The target is a nuclear transport factor 2 family protein from Hymenobacteraceae.

Target sequence: MRHFLLFLTLAVLSFTASAQTKKAAPASQDAKAVEAAVVKFFDGMRQSDSTLSKSVLAPGARLQSVAMGKDGVVQLRETPMQKFIEMVGQKHEKMLDEGIWNVQVHLDGDFATLWCDYALYVGDTFSHCGVDAFQLYRSQDGWKIFSITDTRRKEGCDMKAAQASKAKK

Starting minibinder sequence: RREAFDELFGADPLAALSSDQLQARLADIRFYVMRGGDPDLEDILEELEEARDEIDFDDPDDRAMFEDVLDDIRERL

In silico complex, binder last:
């Protein structure tokens, strides 16, 4: 007499636990504040407002670029940040529009990095794309940028993302 | 060379600009020299030097700014 063990199928309750819809990594207040500081720096550029851009800079902040020279040798170039900020604050004919995307923020307490893709437009004219890398610290007055390093290229740009990054009118 | 310059900075001759317009154009050029993607500094310098001979600088501050832009380009060459 067959006693079927009711292998009633413990159907693998294949819980495909519905993978919760992919959730962005928890947006910390710190990560948002770090990104906001970087966005404010670029808002100052768009507005020709050196005070706005300077408001998120640490004293002695460095501005550097990793670029290939005409001789084909990769170089580290530095622009004095004070000179850059002075140029931002001059009255410009065209908007200086640096847009960013693919933003990645990493935090270790009072230190942060922000890595992003960028494109620069002078008015409506595409200049170039690259990567921006920021280093910030938490000061008494909020997150301050103390290092900016970029790369620059005219080839291999994501032109869809670059166009989408332009300031809305 | 001229076409690229005009696309970035505007087609109006520098000598035809008012003092305020010239300052704004020079500010754009100066920013691009420092932040632009691999600018051809020799071409920009040549365009500016040609224009300099045509500009009647009424305001000494405009001449000083123009010379500062030339110096910035020469320093980077």
């Amino acid at each position: 007499m067959r006693h079927f063990l009711l292998f009633l199928t413990l159907a693998v309750l294949s819980f495909t636990a519905s993978a919760q819809t992919k959730k962005a990594a928890p947006a910390s207040q710190d990560a948002k504040a770090v990104e906001a500081a970087v966005v404010k720096f670029f808002d100052g550029m768009r507005q020709s407002d050196s005070t706005l851009s300077k408001s998120v800079l640490a004293p002695g902040a460095r501005l550097q670029s990793v670029a290939m020279g005409k001789d084909g040798v990769v170089q580290l170039r530095e622009t004095p940040m004070q000179k850059f900020i002075e140029m931002v604050g001059q009255k410009h004919e065209k908007m200086l529009d640096e847009g960013i995307w693919n933003v990645q923020v990493h935090l270790d307490g009072d230190f942060a990095t922000l890595w992003c893709d960028y494109a620069l437009y002078v008015g409506d004219t595409f200049s170039h794309c690259g990567v921006d890398a920021f280093q910030l610290y938490r000061s008494q007055d909020g997150w301050k940028i103390f290092s900016i390093t970029d790369t620059r290229r005219k080839e291999g740009c994501d032109m869809k993302a670059a166009q989408a990054s332009k300031a809305k009118k | 060379r001229r076409e690229a310059f005009d696309e970035l900075f505007g087609a109006d001759p520098l000598a035809a600009l008012s003092s305020d317009q010239l300052q704004a154009r020079l500010a754009d050029i100066r920013f691009y020299v420092m932040r632009g993607g691999d600018p051809d500094l020799e071409d920009i310098l040549e365009e500016l030097e040609e224009a300099r001979d045509e500009i009647d600088f009424d305001d000494p501050d405009d001449r000083a700014m123009f010379e500062d832009v030339l110096d910035d380009i020469r320093e980077r060459l």

All structures and binding effects here are predictions from computer-built interfaces, not measurements.

## Mutant 1: Asp28 to Thr

Q: Binder Asp28, in helix 2, lies against the target's His92 and Glu93 and hydrogen-bonds to the backbone of Glu93 and Lys94. What does changing it to Thr do?

A: Predicted binding is weaker, so the starting design remains the running best. Thr28 keeps the bond to Glu93 and adds a backbone bond with His92, but loses Lys94. Asp's carboxylate probably suits this loop's backbone better than a hydroxyl does, despite the nearby charge of Glu93.

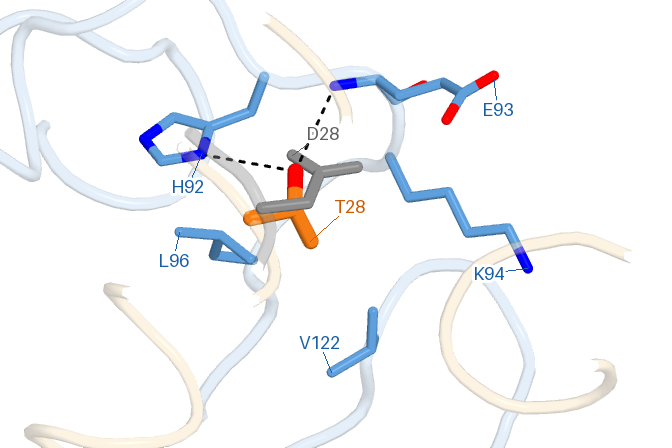
Asp28 to Thr near the target's His92, Glu93 and Lys94, with the old side chain gray, the new one orange and target residues blue. Dashes in these pictures mark polar contacts in a single prediction; the text follows the consensus of the predictions, so the two can differ.

## Mutant 2: Glu54 to Asp

Q: Binder Glu54, in helix 3, has no lasting contact with the target. Does shortening it to Asp matter?

A: The mutant scores about level with the running best and is not kept. Asp54 also stays clear of the target, which likely explains the tolerance.

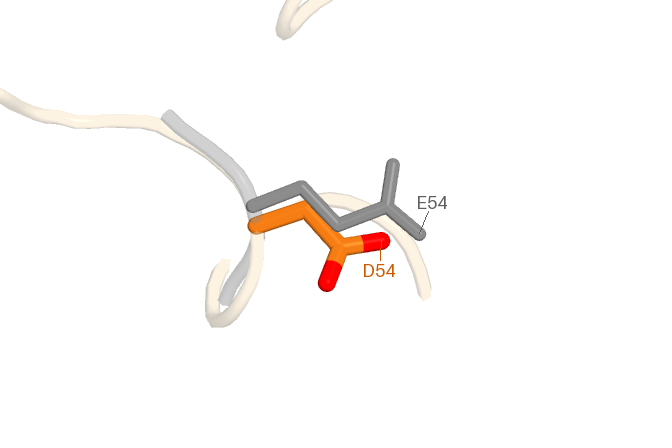
Glu54 to Asp, with no target residue near enough to show.

## Mutant 3: Glu7 to Asp

Q: Binder Glu7, in helix 1, rests against the target's Thr125 and shares a backbone hydrogen bond with it. How does Asp compare?

A: Predicted binding is essentially unchanged, and Glu7 stays. Asp7 only grazes the target's Lys94 and Thr125, suggesting that the original contact is dispensable, at least while the residue remains acidic.

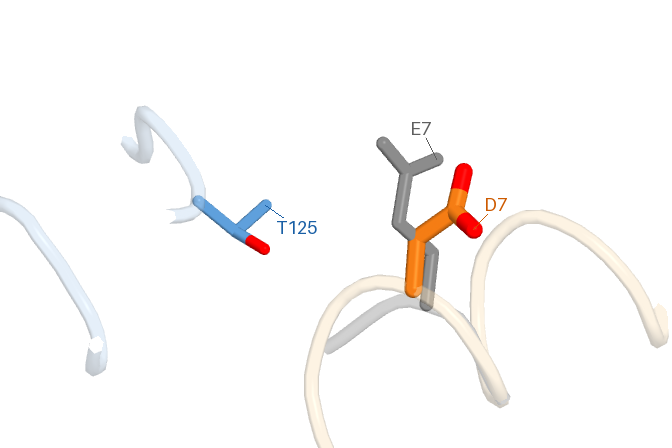
Glu7 to Asp beside the target's Thr125.

## Mutant 4: Asp28 to Glu

Q: What happens when binder Asp28, hydrogen-bonded to the target's backbone at Glu93 and Lys94, changes to the longer Glu?

A: The substitution is computed to be strongly unfavorable and is dropped. Glu28 touches Lys94 but makes neither hydrogen bond, and binder Glu7 leaves the target's Thr125. Taken with the Thr result, this suggests the loop needs a carboxylate at just Asp's reach.

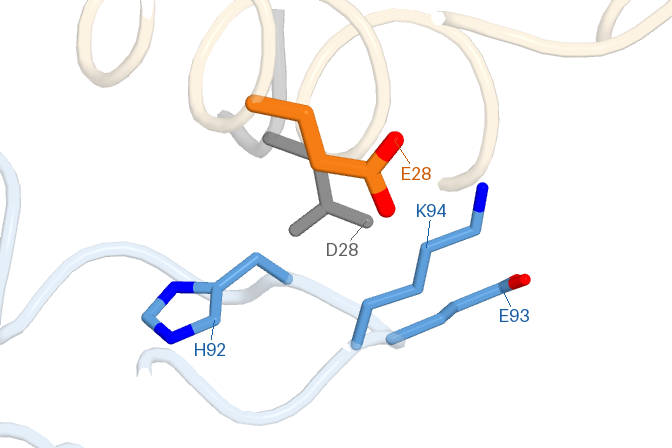
Asp28 to Glu near the target's His92, Glu93 and Lys94.

## Mutant 5: Ala27 to Ser

Q: Binder Ala27, in helix 2, nestles against the target's Gln90 and His92, with a backbone hydrogen bond to the latter. What is the effect of Ser?

A: It is predicted to diminish binding, so Ala27 stays. Ser27 still touches His92 and hydrogen-bonds to the target's Gln90 and Lys91 backbone, while binder Glu7 loses Thr125. The new bonds may not repay the cost of stripping water from a hydroxyl, and Ser favors helices less than Ala does.

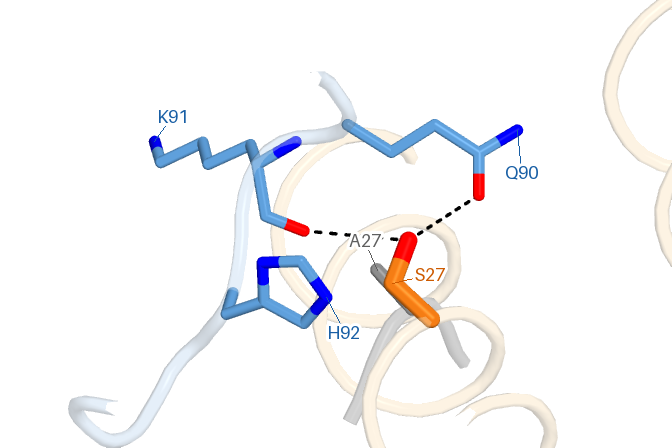
Ala27 to Ser beside the target's Gln90, Lys91 and His92.

## Mutant 6: Leu77 to Met

Q: Leu77, the binder's last residue, sits away from the interface. Does Met make a difference?

A: The computed effect is neutral, and the running best stands. Met77 does not engage the target either, so exchanging these hydrophobic side chains probably matters little.

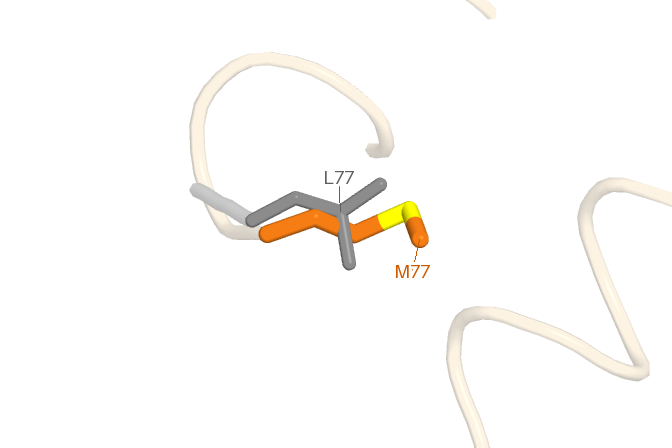
Leu77 to Met, with no target residue in drawing range.

## Mutant 7: Arg76 to Pro

Q: Binder Arg76, at the end of helix 4, lies near the like charges of the target's Arg77 and Arg152. How does Pro fare?

A: It scores about the same as the running best and is not adopted. Pro76 removes the like-charge pairing and makes no stable target contact. The repulsion may be minor, or its relief may be offset by lost contacts elsewhere, such as binder Ala27 with the target's Gln90.

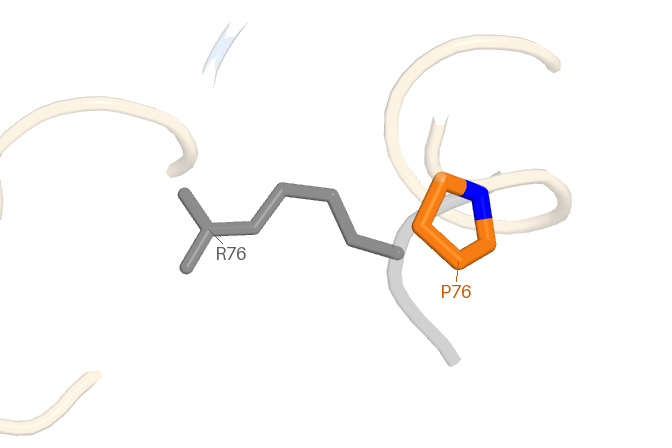
Arg76 to Pro, with the old binder overlaid on the new pose and no target residue near enough to show.

## Mutant 8: Gly37 to Met

Q: Binder Gly37, in the loop after helix 2, makes backbone hydrogen bonds with the target's Ser127 and His128. What follows from changing it to Met?

A: The substitution is predicted to boost binding, and this mutant becomes the running best. Met37 gives up those bonds but lies against the target's His128, Arg152, Arg153 and Lys154. Its flexible side chain probably covers surface that Gly left open, including the nonpolar stems of the basic residues. Binder Tyr32 also gains a hydrogen bond to Ser127.

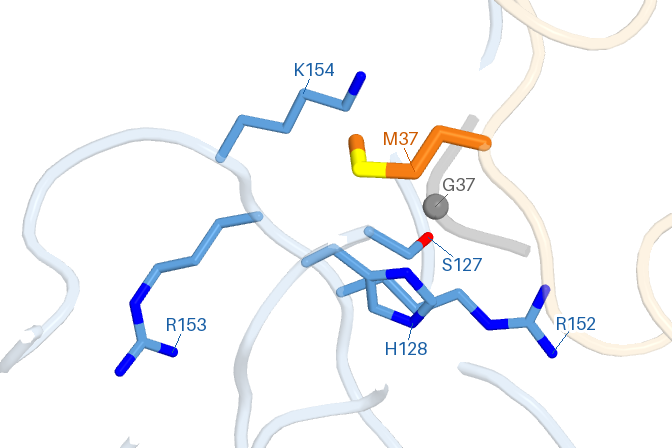
Gly37 to Met among the target's Ser127, His128, Arg152, Arg153 and Lys154.

## Mutant 9: Arg30 to Ile

Q: Binder Arg30, in helix 2, leans on the target's Met87. What does Ile do in its place?

A: This mutant scores above the running best and replaces it, carrying both Met37 and Ile30 forward. Ile30 touches the same Met87, so the contacts alone do not explain the gain. A compact hydrophobic side chain plausibly suits methionine better than a long, charged one.

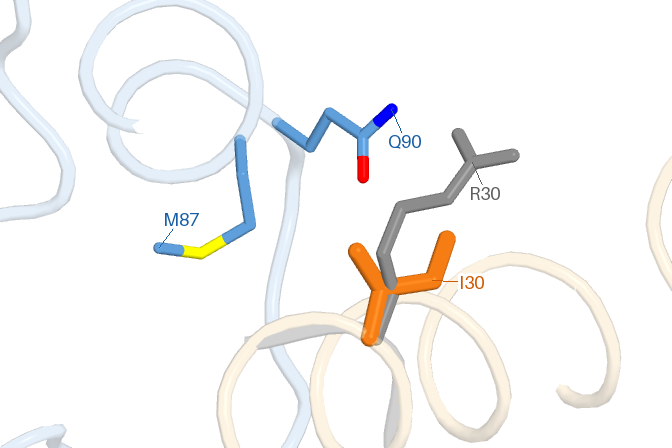
Arg30 to Ile near the target's Met87 and Gln90.

## Mutant 10: Phe31 to Met

Q: Binder Phe31, in helix 2, sits in a hydrophobic pocket formed by the target's Met45, Phe84, Met87, Leu96 and Leu120. How does Met perform there?

A: Predicted binding is much weaker, and Phe31 stays. Met31 keeps Phe84, Met87 and Leu96 and touches His92, but no longer reaches Met45 or Leu120. Hydrophobicity alone seems insufficient, as the pocket likely needs the ring's breadth and rigidity.

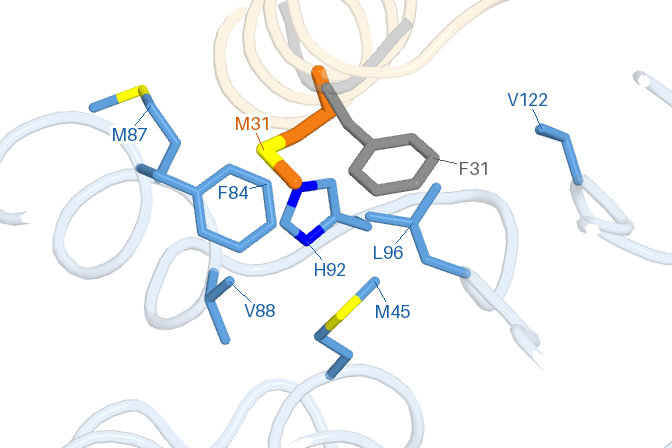
Phe31 to Met amid the target's Met45, Phe84, Met87, His92 and Leu96.

## Mutant 11: Leu8 to Pro

Q: Binder Leu8, in helix 1, contacts the target's Val122 and Thr125 and has a backbone hydrogen bond with Lys94. What does Pro bring?

A: The substitution is computed to be unfavorable and is discarded. Pro8 has no lasting target contact, and the bond from binder Asp28 to the Lys94 backbone disappears too. Proline cannot donate a backbone hydrogen bond, so it may distort helix 1 as well as remove Leu's packing.

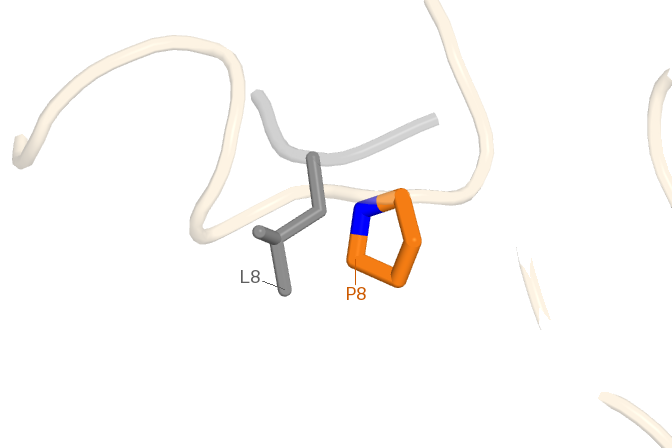
Leu8 to Pro, with the old binder overlaid on the new pose and no target residue in drawing range.

## Mutant 12: Phe31 to Asn

Q: Binder Phe31 fills the pocket around the target's Met45, Phe84 and Leu96. What is the result of changing it to Asn?

A: The mutant scores far below the running best, which is retained. Its position on the target is too uncertain for contacts to be read. Asn is small and polar, so it presumably fails, like Met, to fill the space the ring occupied.

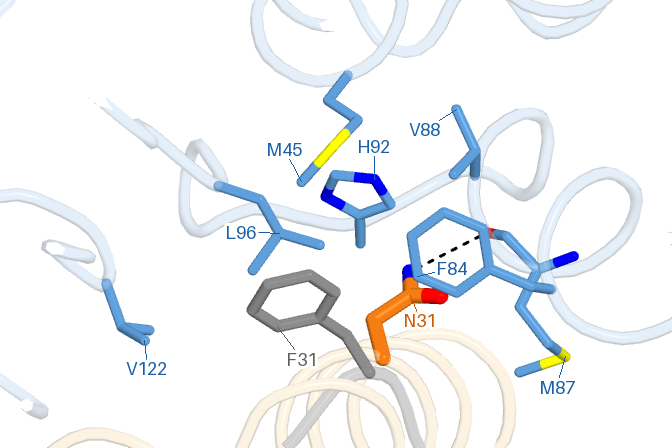
Phe31 to Asn, drawn with the target's Met45, Phe84, Met87 and Leu96.

## Mutant 13: Tyr32 to Phe

Q: Binder Tyr32, in helix 2, lies against the target's Val122 and Ser127 and hydrogen-bonds to the latter. What if it becomes Phe?

A: Predicted binding hardly moves, and Tyr32 is kept. Phe32 loses the hydrogen bond but still touches both residues, suggesting that the hydroxyl contributes little.

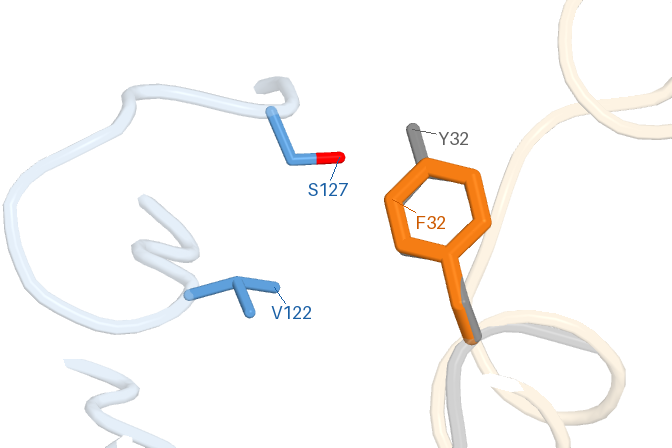
Tyr32 to Phe beside the target's Val122 and Ser127.

## Mutant 14: Glu7 to Leu

Q: In the running best, binder Glu7 has a backbone hydrogen bond with the target's Thr125. How does Leu compare?

A: Leu is predicted to diminish binding and is not carried forward. It only brushes the target's Lys94 and Thr125, and binder Tyr32 loses Val122 and Ser127. Asp also gave up the Thr125 bond, without a computed penalty, so the cause may be the loss of an acidic group near Lys94 or the shift at Tyr32.

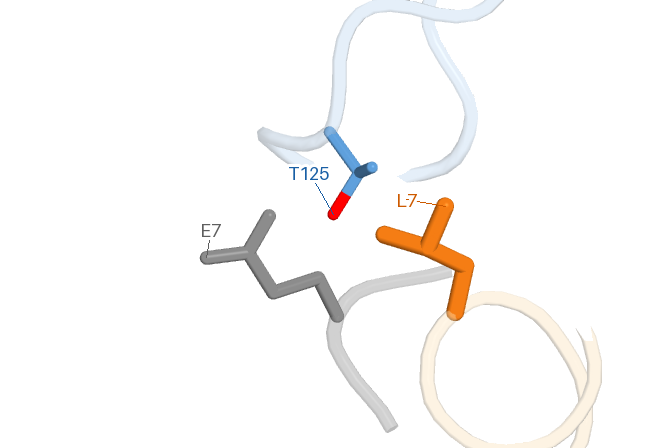
Glu7 to Leu beside the target's Thr125.

## Mutant 15: Arg35 to Glu

Q: Binder Arg35, at the end of helix 2, forms salt bridges with the target's Glu98 and Asp150, touches Phe84 and Tyr118, and lies near the like-charged Arg152. What does reversing its charge with Glu do?

A: The computed effect is strongly unfavorable, so Arg35 stays. Glu35 gains a salt bridge with Arg152, but loses the original bridges and places its negative charge near Asp150. The target's acidic residues appear to dominate this site.

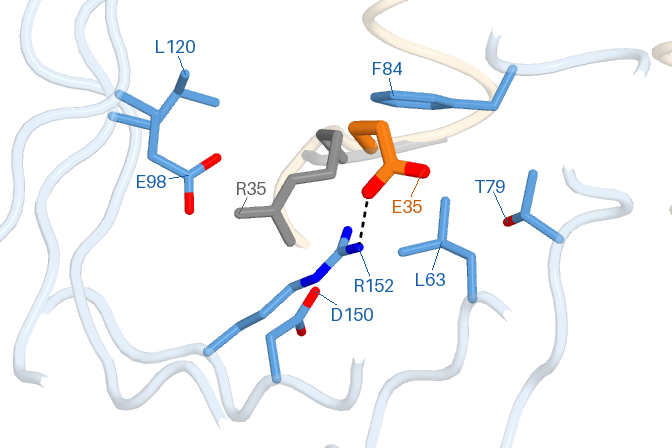
Arg35 to Glu among the target's Phe84, Glu98, Asp150 and Arg152.

## The overall best design

The best design combines Gly37 to Met with Arg30 to Ile. It scores above the starting design, and its interface is predicted with confidence.

Final sequence: RREAFDELFGADPLAALSSDQLQARLADIIFYVMRGMDPDLEDILEELEEARDEIDFDDPDDRAMFEDVLDDIRERL

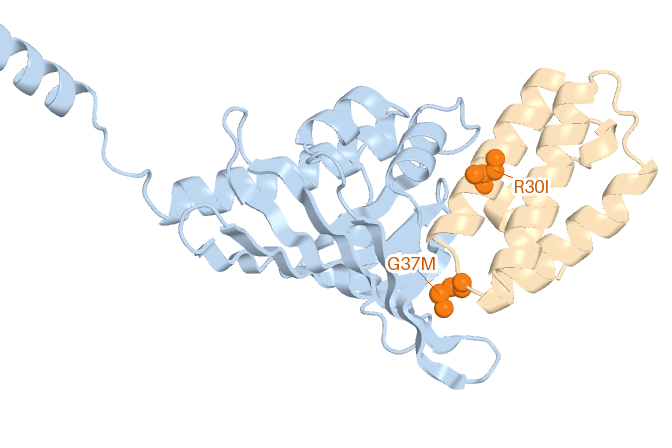
The final complex, with the target pale blue, the binder pale orange and the substituted side chains as orange spheres.

## What this target wants

The predictions favor an interface centered on binder helix 2. Phe31 supplies a broad aromatic ring for the target's hydrophobic pocket, Arg35 a positive charge for Glu98 and Asp150, and Asp28 a short carboxylate for the backbone of Glu93 and Lys94.

Around these, they favor nonpolar side chains: small Ala27 against the target's His92, Ile30 against Met87, Leu8 against Val122, and Met37 along His128 and Arg152 to Lys154. Binder position 32 accepts Tyr or Phe, and position 7 does better with an acidic residue than with Leu. The substitutions tried at binder positions 54, 76 and 77 make little predicted difference.

The largest predicted losses come from giving up the ring at 31, reversing the charge at 35 and lengthening the acid at 28. The predictions also argue against Thr at 28, Ser at 27 and Pro at 8.